Client: What is the target, and where is its site?

Consultant: It is a putative RNA methylase from Peptostreptococcaceae, possibly just one domain. The site spans a helix and neighbouring strands and loops. Every structure and binding outcome here is computed, and none is measured.

Client: The target sequence is: MITNINSKDNEKLKYTRALLKSKNRNKESKFIIEGYRIVMLALECMANLDYVFINEEFENKKEHVKLLEDLDKKNTKIYKTTNKNFKELVDTENTQGIIGVVSFKKKN

The starting nanobody, numbered sequentially along its chain, is: DVQLQASGGGSVQAGGSLRLSCVASQNISNIQAIGWYRQVPGSQRERVALIFLFAAFYAGSVEGRFTISRDNAKNSIYLQMNNLKPEDSAVYYCRALDDGDYWGQGTQVTVSS

This is the structural model for those sequences.
Amino acid sequence: MITNINSKDNEKLKYTRALLKSKNRNKESKFIIEGYRIVMLALECMANLDYVFINEEFENKKEHVKLLEDLDKKNTKIYKTTNKNFKELVDTENTQGIIGVVSFKKKN
Amino acid sequence: DVQLQASGGGSVQAGGSLRLSCVASQNISNIQAIGWYRQVPGSQRERVALIFLFAAFYAGSVEGRFTISRDNAKNSIYLQMNNLKPEDSAVYYCRALDDGDYWGQGTQVTVSS
């Protein structure tokens, strides 16, 4: 299930934006991963993938929709936001329209 | 853009050890995923060991026997392979995945019984 988040003041969006700073990543023990293939790899490796953000255009490709179905089957939260808000979550000029937030913890 | 050169393959008897090296043409400290895959003729490449955001992940068949490591100062990753078995025989490829998807040419590992 995809949850739409359009306000730049939304708490999930603000939290994710804060993870762009290494201090907050270290404090939260979380990382941001970017890209379709890298998110797919995280799912395959059963990394602790907490949630993903997608932009408005991510669903335009069939392979992207397949990844979203696979994420949903694993109960990974999927948030969709505007292209403008999404651009503030990435460091690249030519985003693939998806990022993931991964927890740093090992399984006991 | 990123060129990967794998080396360290060879022939060894079962129970032996080999160490693979992969040298990148560029700085690898920020690459999101980097590691080793292997392929036998007629099969798809399979993931062997991967460094993903400072955590190492291993295929079940090699866990406890193989160790992946990274030396960012040398732009290199390594695969230490201990207690080798005939089923470990394959061409081993290093891979770097970031904005692009880059593969080395591979190095042959042959384990005889």

Would p.Ala33Phe/p.Phe52Asn in the binder count as affinity-maturing?

Consultant: No, predicted affinity erodes sharply, and no reliable pose emerges. Binder Ala33 in CDR1 grazes target Ile38 and Leu41, while Phe52 in CDR2 rests against target Ile33, Ile38, Ala42 and Ala47. Crowding at 33 or a polar amide in that greasy patch could be responsible.

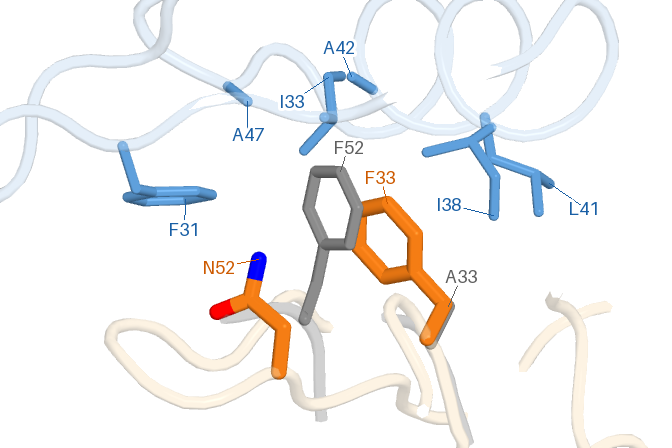
Edits p.Ala33Phe/p.Phe52Asn near target Ile33, Ile38, Leu41 and Ala42, with old side chains gray, new ones orange and target residues blue. Each close-up shows one of several predicted models, with close polar atoms joined by dashes; only those that persist from model to model count as bonds in the text.

Client: Should p.Ile34Leu be avoided?

Consultant: Not necessarily; it is predicted to be neutral. Neither isomer at this CDR1 position holds a target contact, though binder Leu50 newly reaches target Cys45. The starting design remains the current lead.

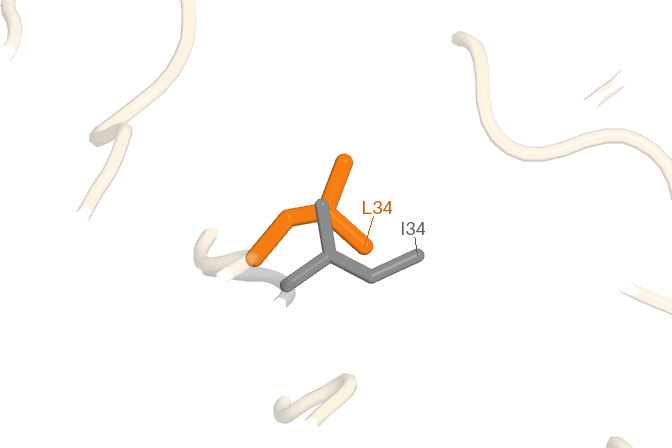
Edit p.Ile34Leu, with no target residue close enough to draw.

Client: Would p.Ala33Leu/p.Phe54Met compromise the binder's hold?

Consultant: Yes, probably severely, as the modelled pose becomes uncertain. Binder Ala33 again grows beside target Ile38 and Leu41, and CDR2 loses the Phe54 ring that meets target Phe31 and Phe104. Either crowding or lost aromatic contact could explain it.

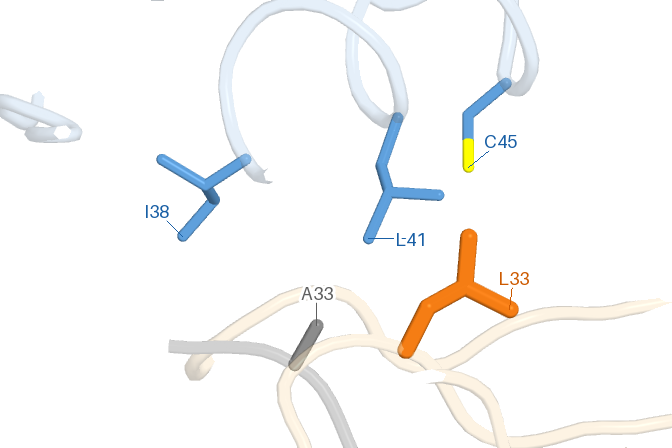
Edit p.Ala33Leu beside target Ile38, Leu41 and Cys45.

Client: How does p.Phe52Gly/p.Leu97Val compare with the current lead?

Consultant: It matches it closely in predicted affinity and is not kept. Binder Gly52 gives up the ring's contacts, and in CDR3, Val97 touches target Arg37 and Leu41 where leucine touches Arg37 and Ile38. The pose shifts, perhaps compensating, and binder Leu53 leaves target Phe31.

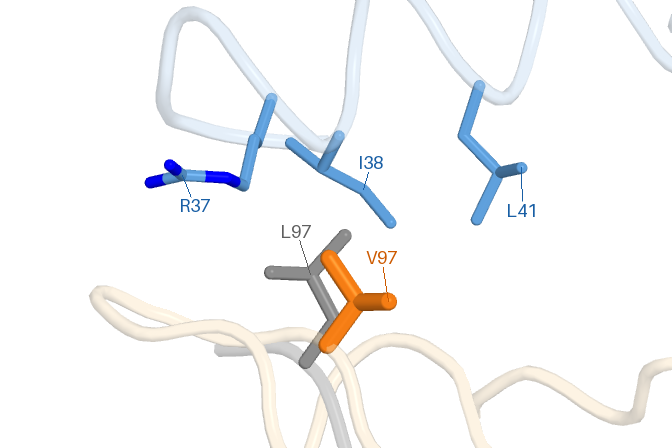
Edit p.Leu97Val near target Arg37, Ile38 and Leu41.

Client: Would p.Leu53Ile/p.Phe57Tyr mature affinity?

Consultant: Yes, predicted affinity improves, making this the current lead. In CDR2, Ile53 keeps target Phe31 but drops leucine's contacts with Ile33 and Val102. Binder Tyr57 keeps target Cys45 and adds Ala47, while binder Phe52 trades target Ile33 for Phe31. The fit may be better, but neither edit can be credited alone.

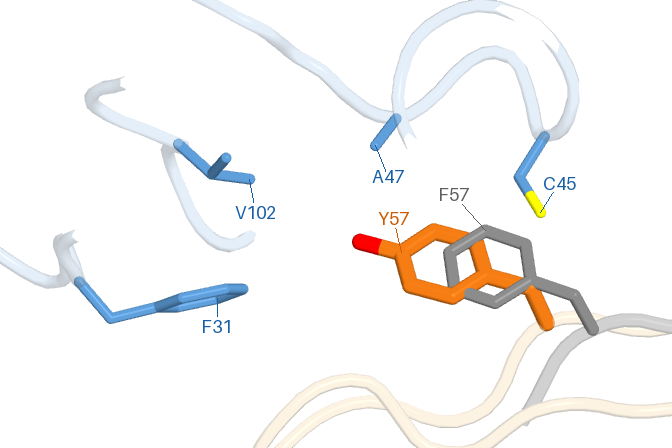
Edit p.Phe57Tyr with target Cys45 and Ala47.

Client: Should p.Phe52Ser/p.Asp99Asn be avoided?

Consultant: Yes, predicted binding drops steeply, with no dependable pose. Binder Asp99 in CDR3 has no stable contact to lose, so suspicion falls on serine, a polar replacement for a ring lying against target Phe31, Leu41, Ala42 and Cys45.

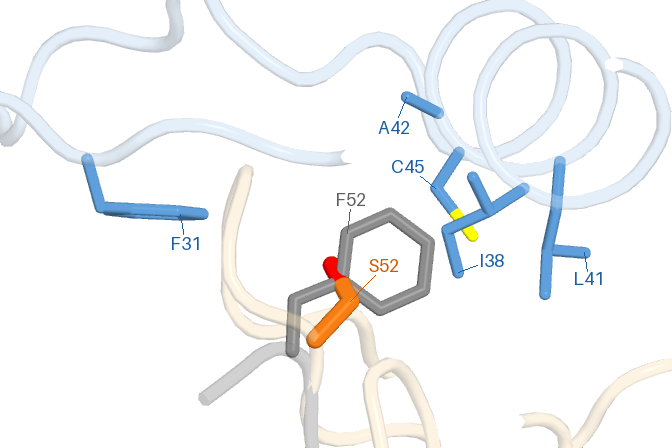
Edit p.Phe52Ser, overlaid on the earlier pose, near target Phe31, Leu41, Ala42 and Cys45.

Client: Would p.Gln32Trp/p.Leu50Trp loosen the hold?

Consultant: Unlikely; the modelled hold stays about the same, so the current lead stands. In CDR1, Trp32 swaps glutamine's hydrogen bond to the target Glu34 backbone for contact with Arg37, Ile38 and Leu41. In CDR2, Trp50 moves from target Leu41 to Cys45 and Met46. The pose shifts and binder Leu97 loses target Arg37 and Ile38, so gains and losses may cancel.

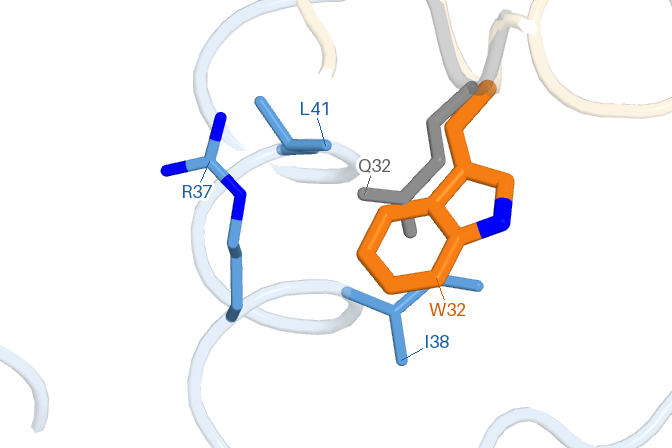
Edit p.Gln32Trp near target Arg37, Ile38 and Leu41, with the old binder overlaid on the new pose.

Client: How does p.Gln32Lys/p.Phe52Tyr measure up?

Consultant: It falls short of the current lead in predicted affinity, and its placement is uncertain. Binder Lys32 may not reproduce glutamine's bond to the target Glu34 backbone, and Tyr52 brings a hydroxyl into nonpolar surroundings. Either could cost binding.

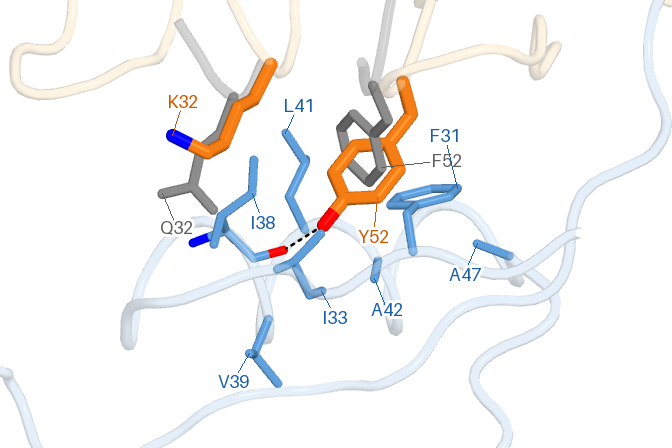
Edits p.Gln32Lys/p.Phe52Tyr near target Phe31, Ile33, Ile38 and Ala42.

Client: Would p.Phe52Lys/p.Leu97Gln be affinity-maturing?

Consultant: No, predicted affinity erodes heavily, and no convincing complex forms. Binder position 52 faces target Phe31, Leu41, Ala42 and Cys45, and Leu97 lies along target Arg37, Ile38 and Leu41. Burying charged or polar groups there would probably cost favorable contact with water.

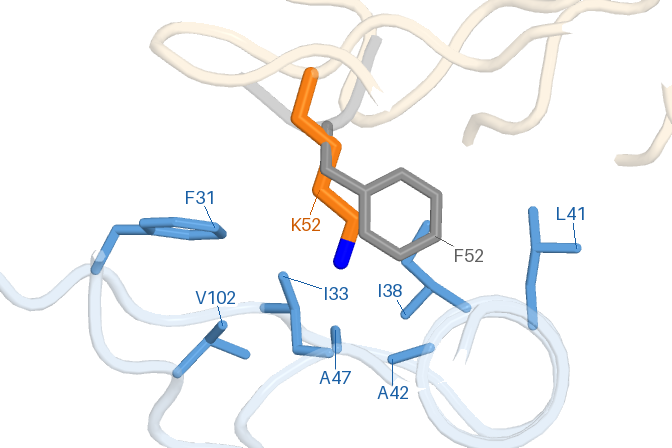
Edit p.Phe52Lys, overlaid on the earlier pose, near target Phe31, Leu41 and Ala42.

Client: Should I avoid p.Gln32His/p.Arg95Trp?

Consultant: Not necessarily; the prediction is neutral, leaving the current lead in place. Binder His32 exchanges target Glu34 and Ile38 for Phe31. In CDR3, position 95 only brushes the target helix with either side chain. Binder framework residue Arg47 gains a salt bridge to target Glu44 but loses Cys45, among other trades that seem to balance.

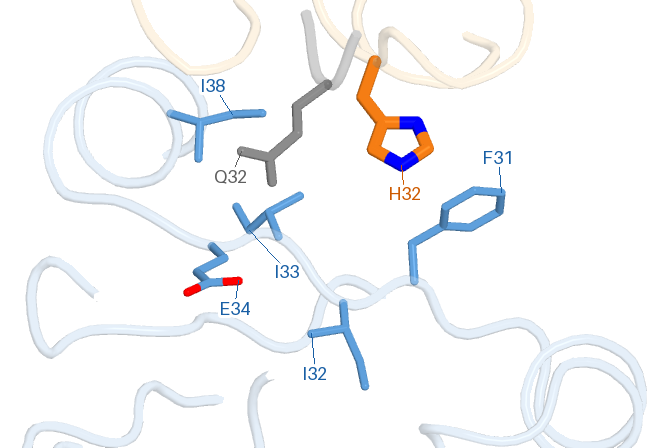
Edit p.Gln32His near target Phe31, Glu34 and Ile38.

Client: Would p.Gln32Lys/p.Leu97Ile compromise the hold?

Consultant: Yes, the predicted loss is large, with no trustworthy pose. Binder Lys32 would put positive charge near target Arg37, and Ile97 changes the branching against target Ile38 and Leu41. Both lysine-32 candidates fare poorly, but neither isolates that edit.

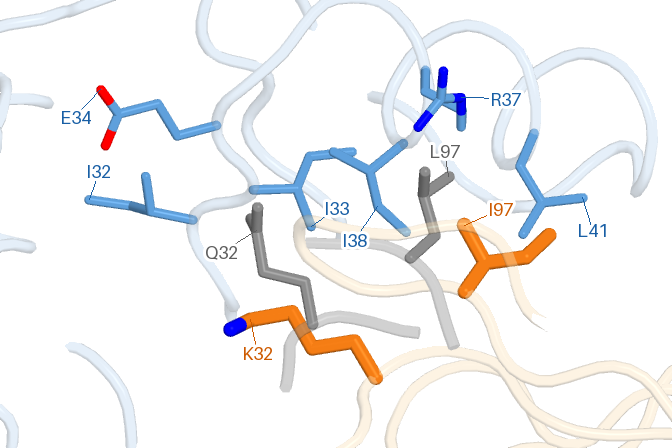
Edits p.Gln32Lys/p.Leu97Ile near target Glu34, Arg37, Ile38 and Leu41.

Client: How does p.Ala55Val compare with the current lead?

Consultant: Predicted affinity is closely matched, so it is not adopted here. In CDR2, valine reaches target Phe31 and Phe104, where alanine has no lasting contact. That extra nonpolar contact apparently adds little alone.

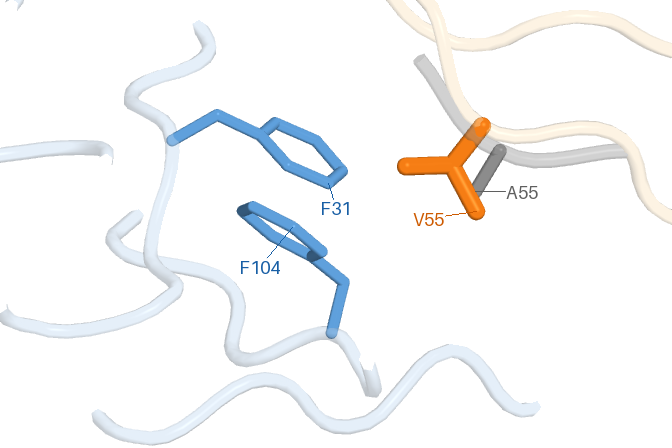
Edit p.Ala55Val beside target Phe31 and Phe104.

Client: Would p.Leu50Phe mature affinity?

Consultant: No, predicted affinity erodes. Binder Phe50 touches target Leu41 just as leucine does, and binder Arg47 even gains a salt bridge to target Glu44. The contacts do not explain the loss.

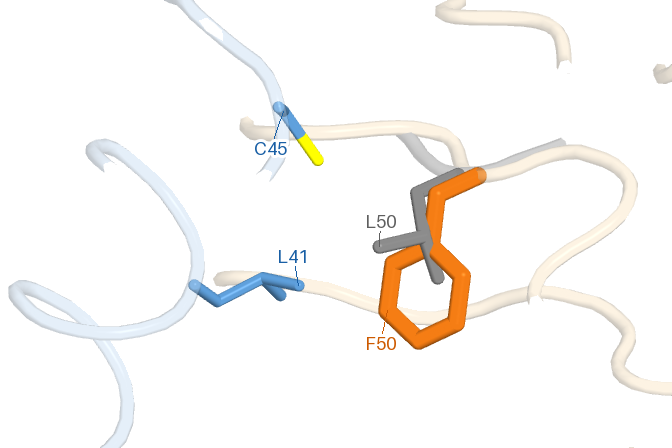
Edit p.Leu50Phe beside target Leu41 and Cys45.

Client: Should p.Ala55Val/p.Asp99Tyr be avoided?

Consultant: No, it boosts predicted binding and becomes the current lead. Binder Val55 touches target Phe104. Unlike the unengaged aspartate, Tyr99 reaches target Glu34, Thr92 and Gln96 and hydrogen-bonds to the Asn94 backbone. Binder Gln32 moves its backbone bond from target Glu34 to Ile32, and binder Arg47 pairs with target Glu44. Since valine alone is neutral, tyrosine probably drives the gain, possibly with valine's help.

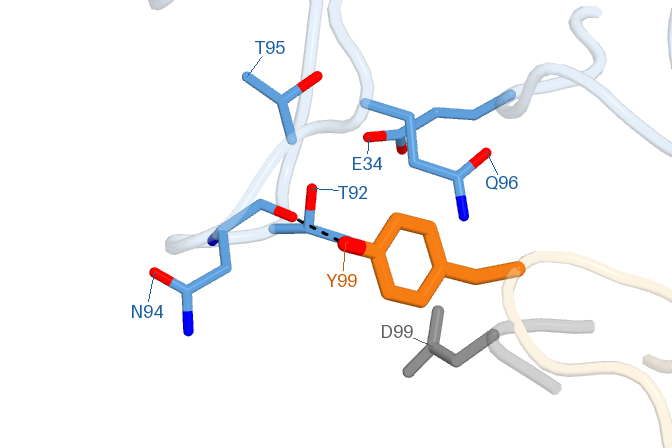
Edit p.Asp99Tyr with target Glu34, Thr92, Asn94 and Gln96.

Client: Would p.Ala56Thr weaken the hold?

Consultant: Unlikely; the computed hold is about the same, and the edit is not kept. Neither side chain at this CDR2 position engages the target consistently.

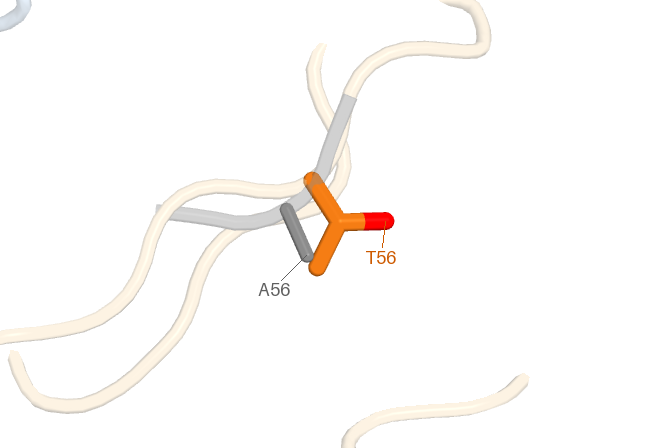
Edit p.Ala56Thr, with no target residue within drawing range.

Client: Where does p.Leu50Phe/p.Phe52Tyr stand against the current lead?

Consultant: Far short in predicted affinity, without a settled pose. Binder Leu50 meets target Leu41 and Cys45, while Phe52 nestles among target residues including Ile33, Ile38, Ala42 and Val102. Phe50 is already unfavorable alone on an earlier lead, and a buried hydroxyl at 52 may compound that.

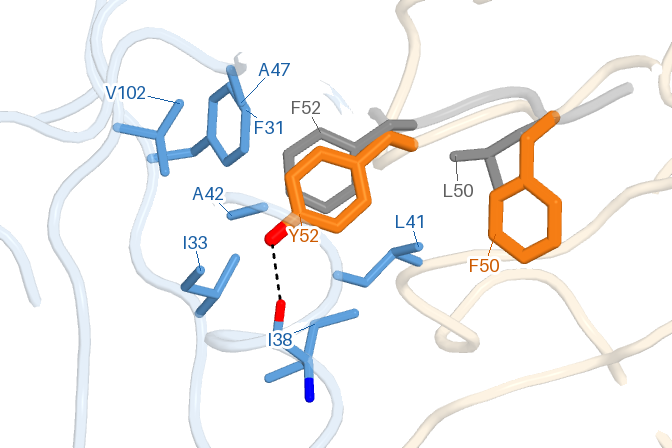
Edits p.Leu50Phe/p.Phe52Tyr near target Ile33, Ile38, Leu41, Ala42 and Val102.

Client: Would p.Leu50Phe/p.Tyr57Asp count as affinity-maturing?

Consultant: No, predicted affinity falls sharply. Binder Phe50 keeps target Leu41 but loses Cys45, and Asp57 only skims the Cys45 that tyrosine covers. A short, charged side chain probably suits this nonpolar edge badly, adding to the cost of Phe50.

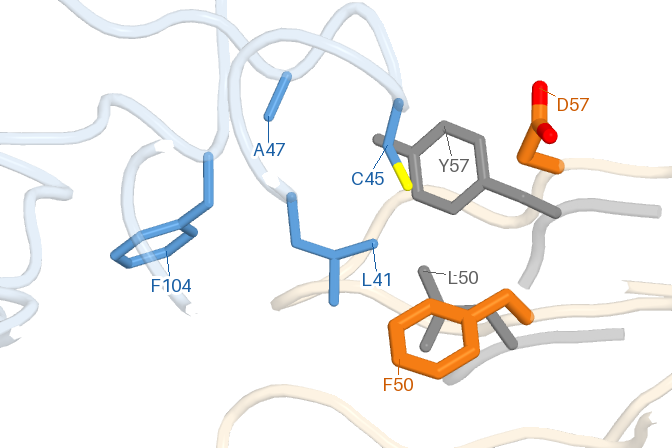
Edits p.Leu50Phe/p.Tyr57Asp near target Leu41, Cys45 and Ala47.

Client: Should p.Asp98Glu be avoided?

Consultant: Not necessarily; it is neutral in the predictions and is not carried forward. In CDR3, aspartate scarcely reaches target Glu34 and Ile38, and glutamate makes no persistent contact, so little seems at stake.

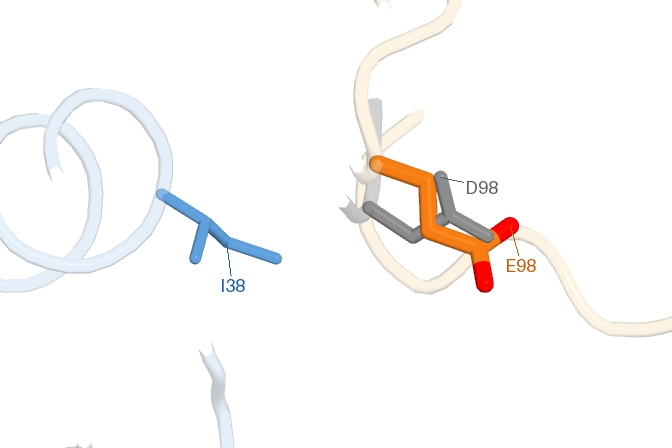
Edit p.Asp98Glu near target Ile38.

Client: Would p.Phe52Leu compromise the hold?

Consultant: Unlikely; the hold is predicted to tighten greatly, and this becomes the current lead. Binder Leu52 keeps target Ile33 and Ala42 and adds Phe31, while shedding the ring's other contacts. Binder Gln32 returns to the target Glu34 backbone, and binder Arg47 bonds to the target Glu44 backbone and touches Cys45, although binder Tyr99 loses target Glu34 and Thr92. A smaller, still hydrophobic side chain may let the surfaces seat better.

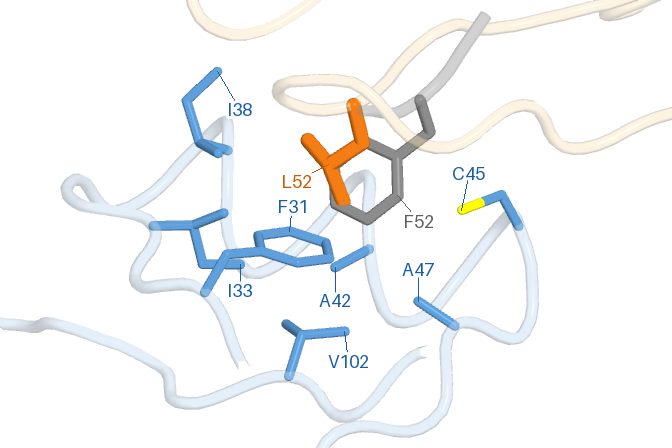
Edit p.Phe52Leu among target Phe31, Ile33, Ile38 and Ala42.

Client: Which design is best overall?

Consultant: The one carrying p.Phe52Leu/p.Leu53Ile/p.Ala55Val/p.Phe57Tyr/p.Asp99Tyr. It is predicted to bind far better than the start, with a confidently modelled interface.

Its sequence is: DVQLQASGGGSVQAGGSLRLSCVASQNISNIQAIGWYRQVPGSQRERVALILIFVAYYAGSVEGRFTISRDNAKNSIYLQMNNLKPEDSAVYYCRALDYGDYWGQGTQVTVSS

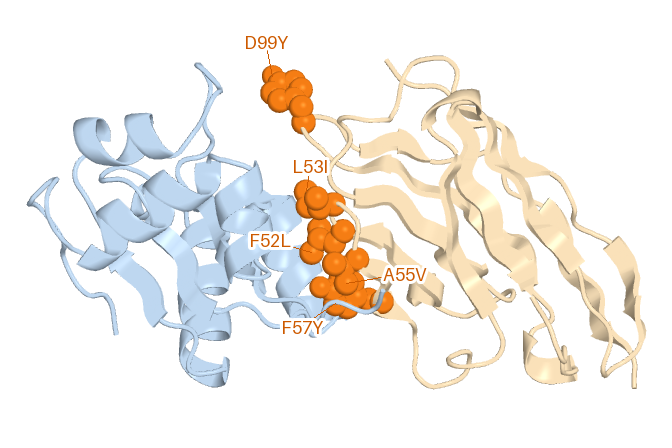
The final complex, with the target pale blue, the binder pale orange and side chains that differ from the start as orange spheres.

Client: What does this target want from a binder?

Consultant: The predictions favor a hydrophobic CDR2 in which fit matters more than size. Leucine is preferred at binder position 52, against target Phe31, Ile33 and Ala42. Binder Ile53, Phe54 and Val55 gather around target Phe31, the latter two also reaching Phe104. Binder Leu50 and Tyr57 cover the helix and adjoining loop at target Leu41, Cys45 and Ala47, and binder Leu97 lies along target Arg37, Ile38 and Leu41.

Around that core, binder Gln32 and Arg47 hydrogen-bond to the target backbone at Glu34 and Glu44, and binder Asp101 forms a salt bridge with target Arg37. Tyrosine is favored at binder position 99, though its contacts do not stay prominent in the final model.

The predictions disfavor phenylalanine at binder position 50. They also warn against polar or charged residues at 52, bulk at 33, lysine at 32, methionine at 54, aspartate at 57 and glutamine or isoleucine at 97, though those warnings rest on paired edits. Conservative edits at binder positions 34, 56 and 98 are predicted to make little difference.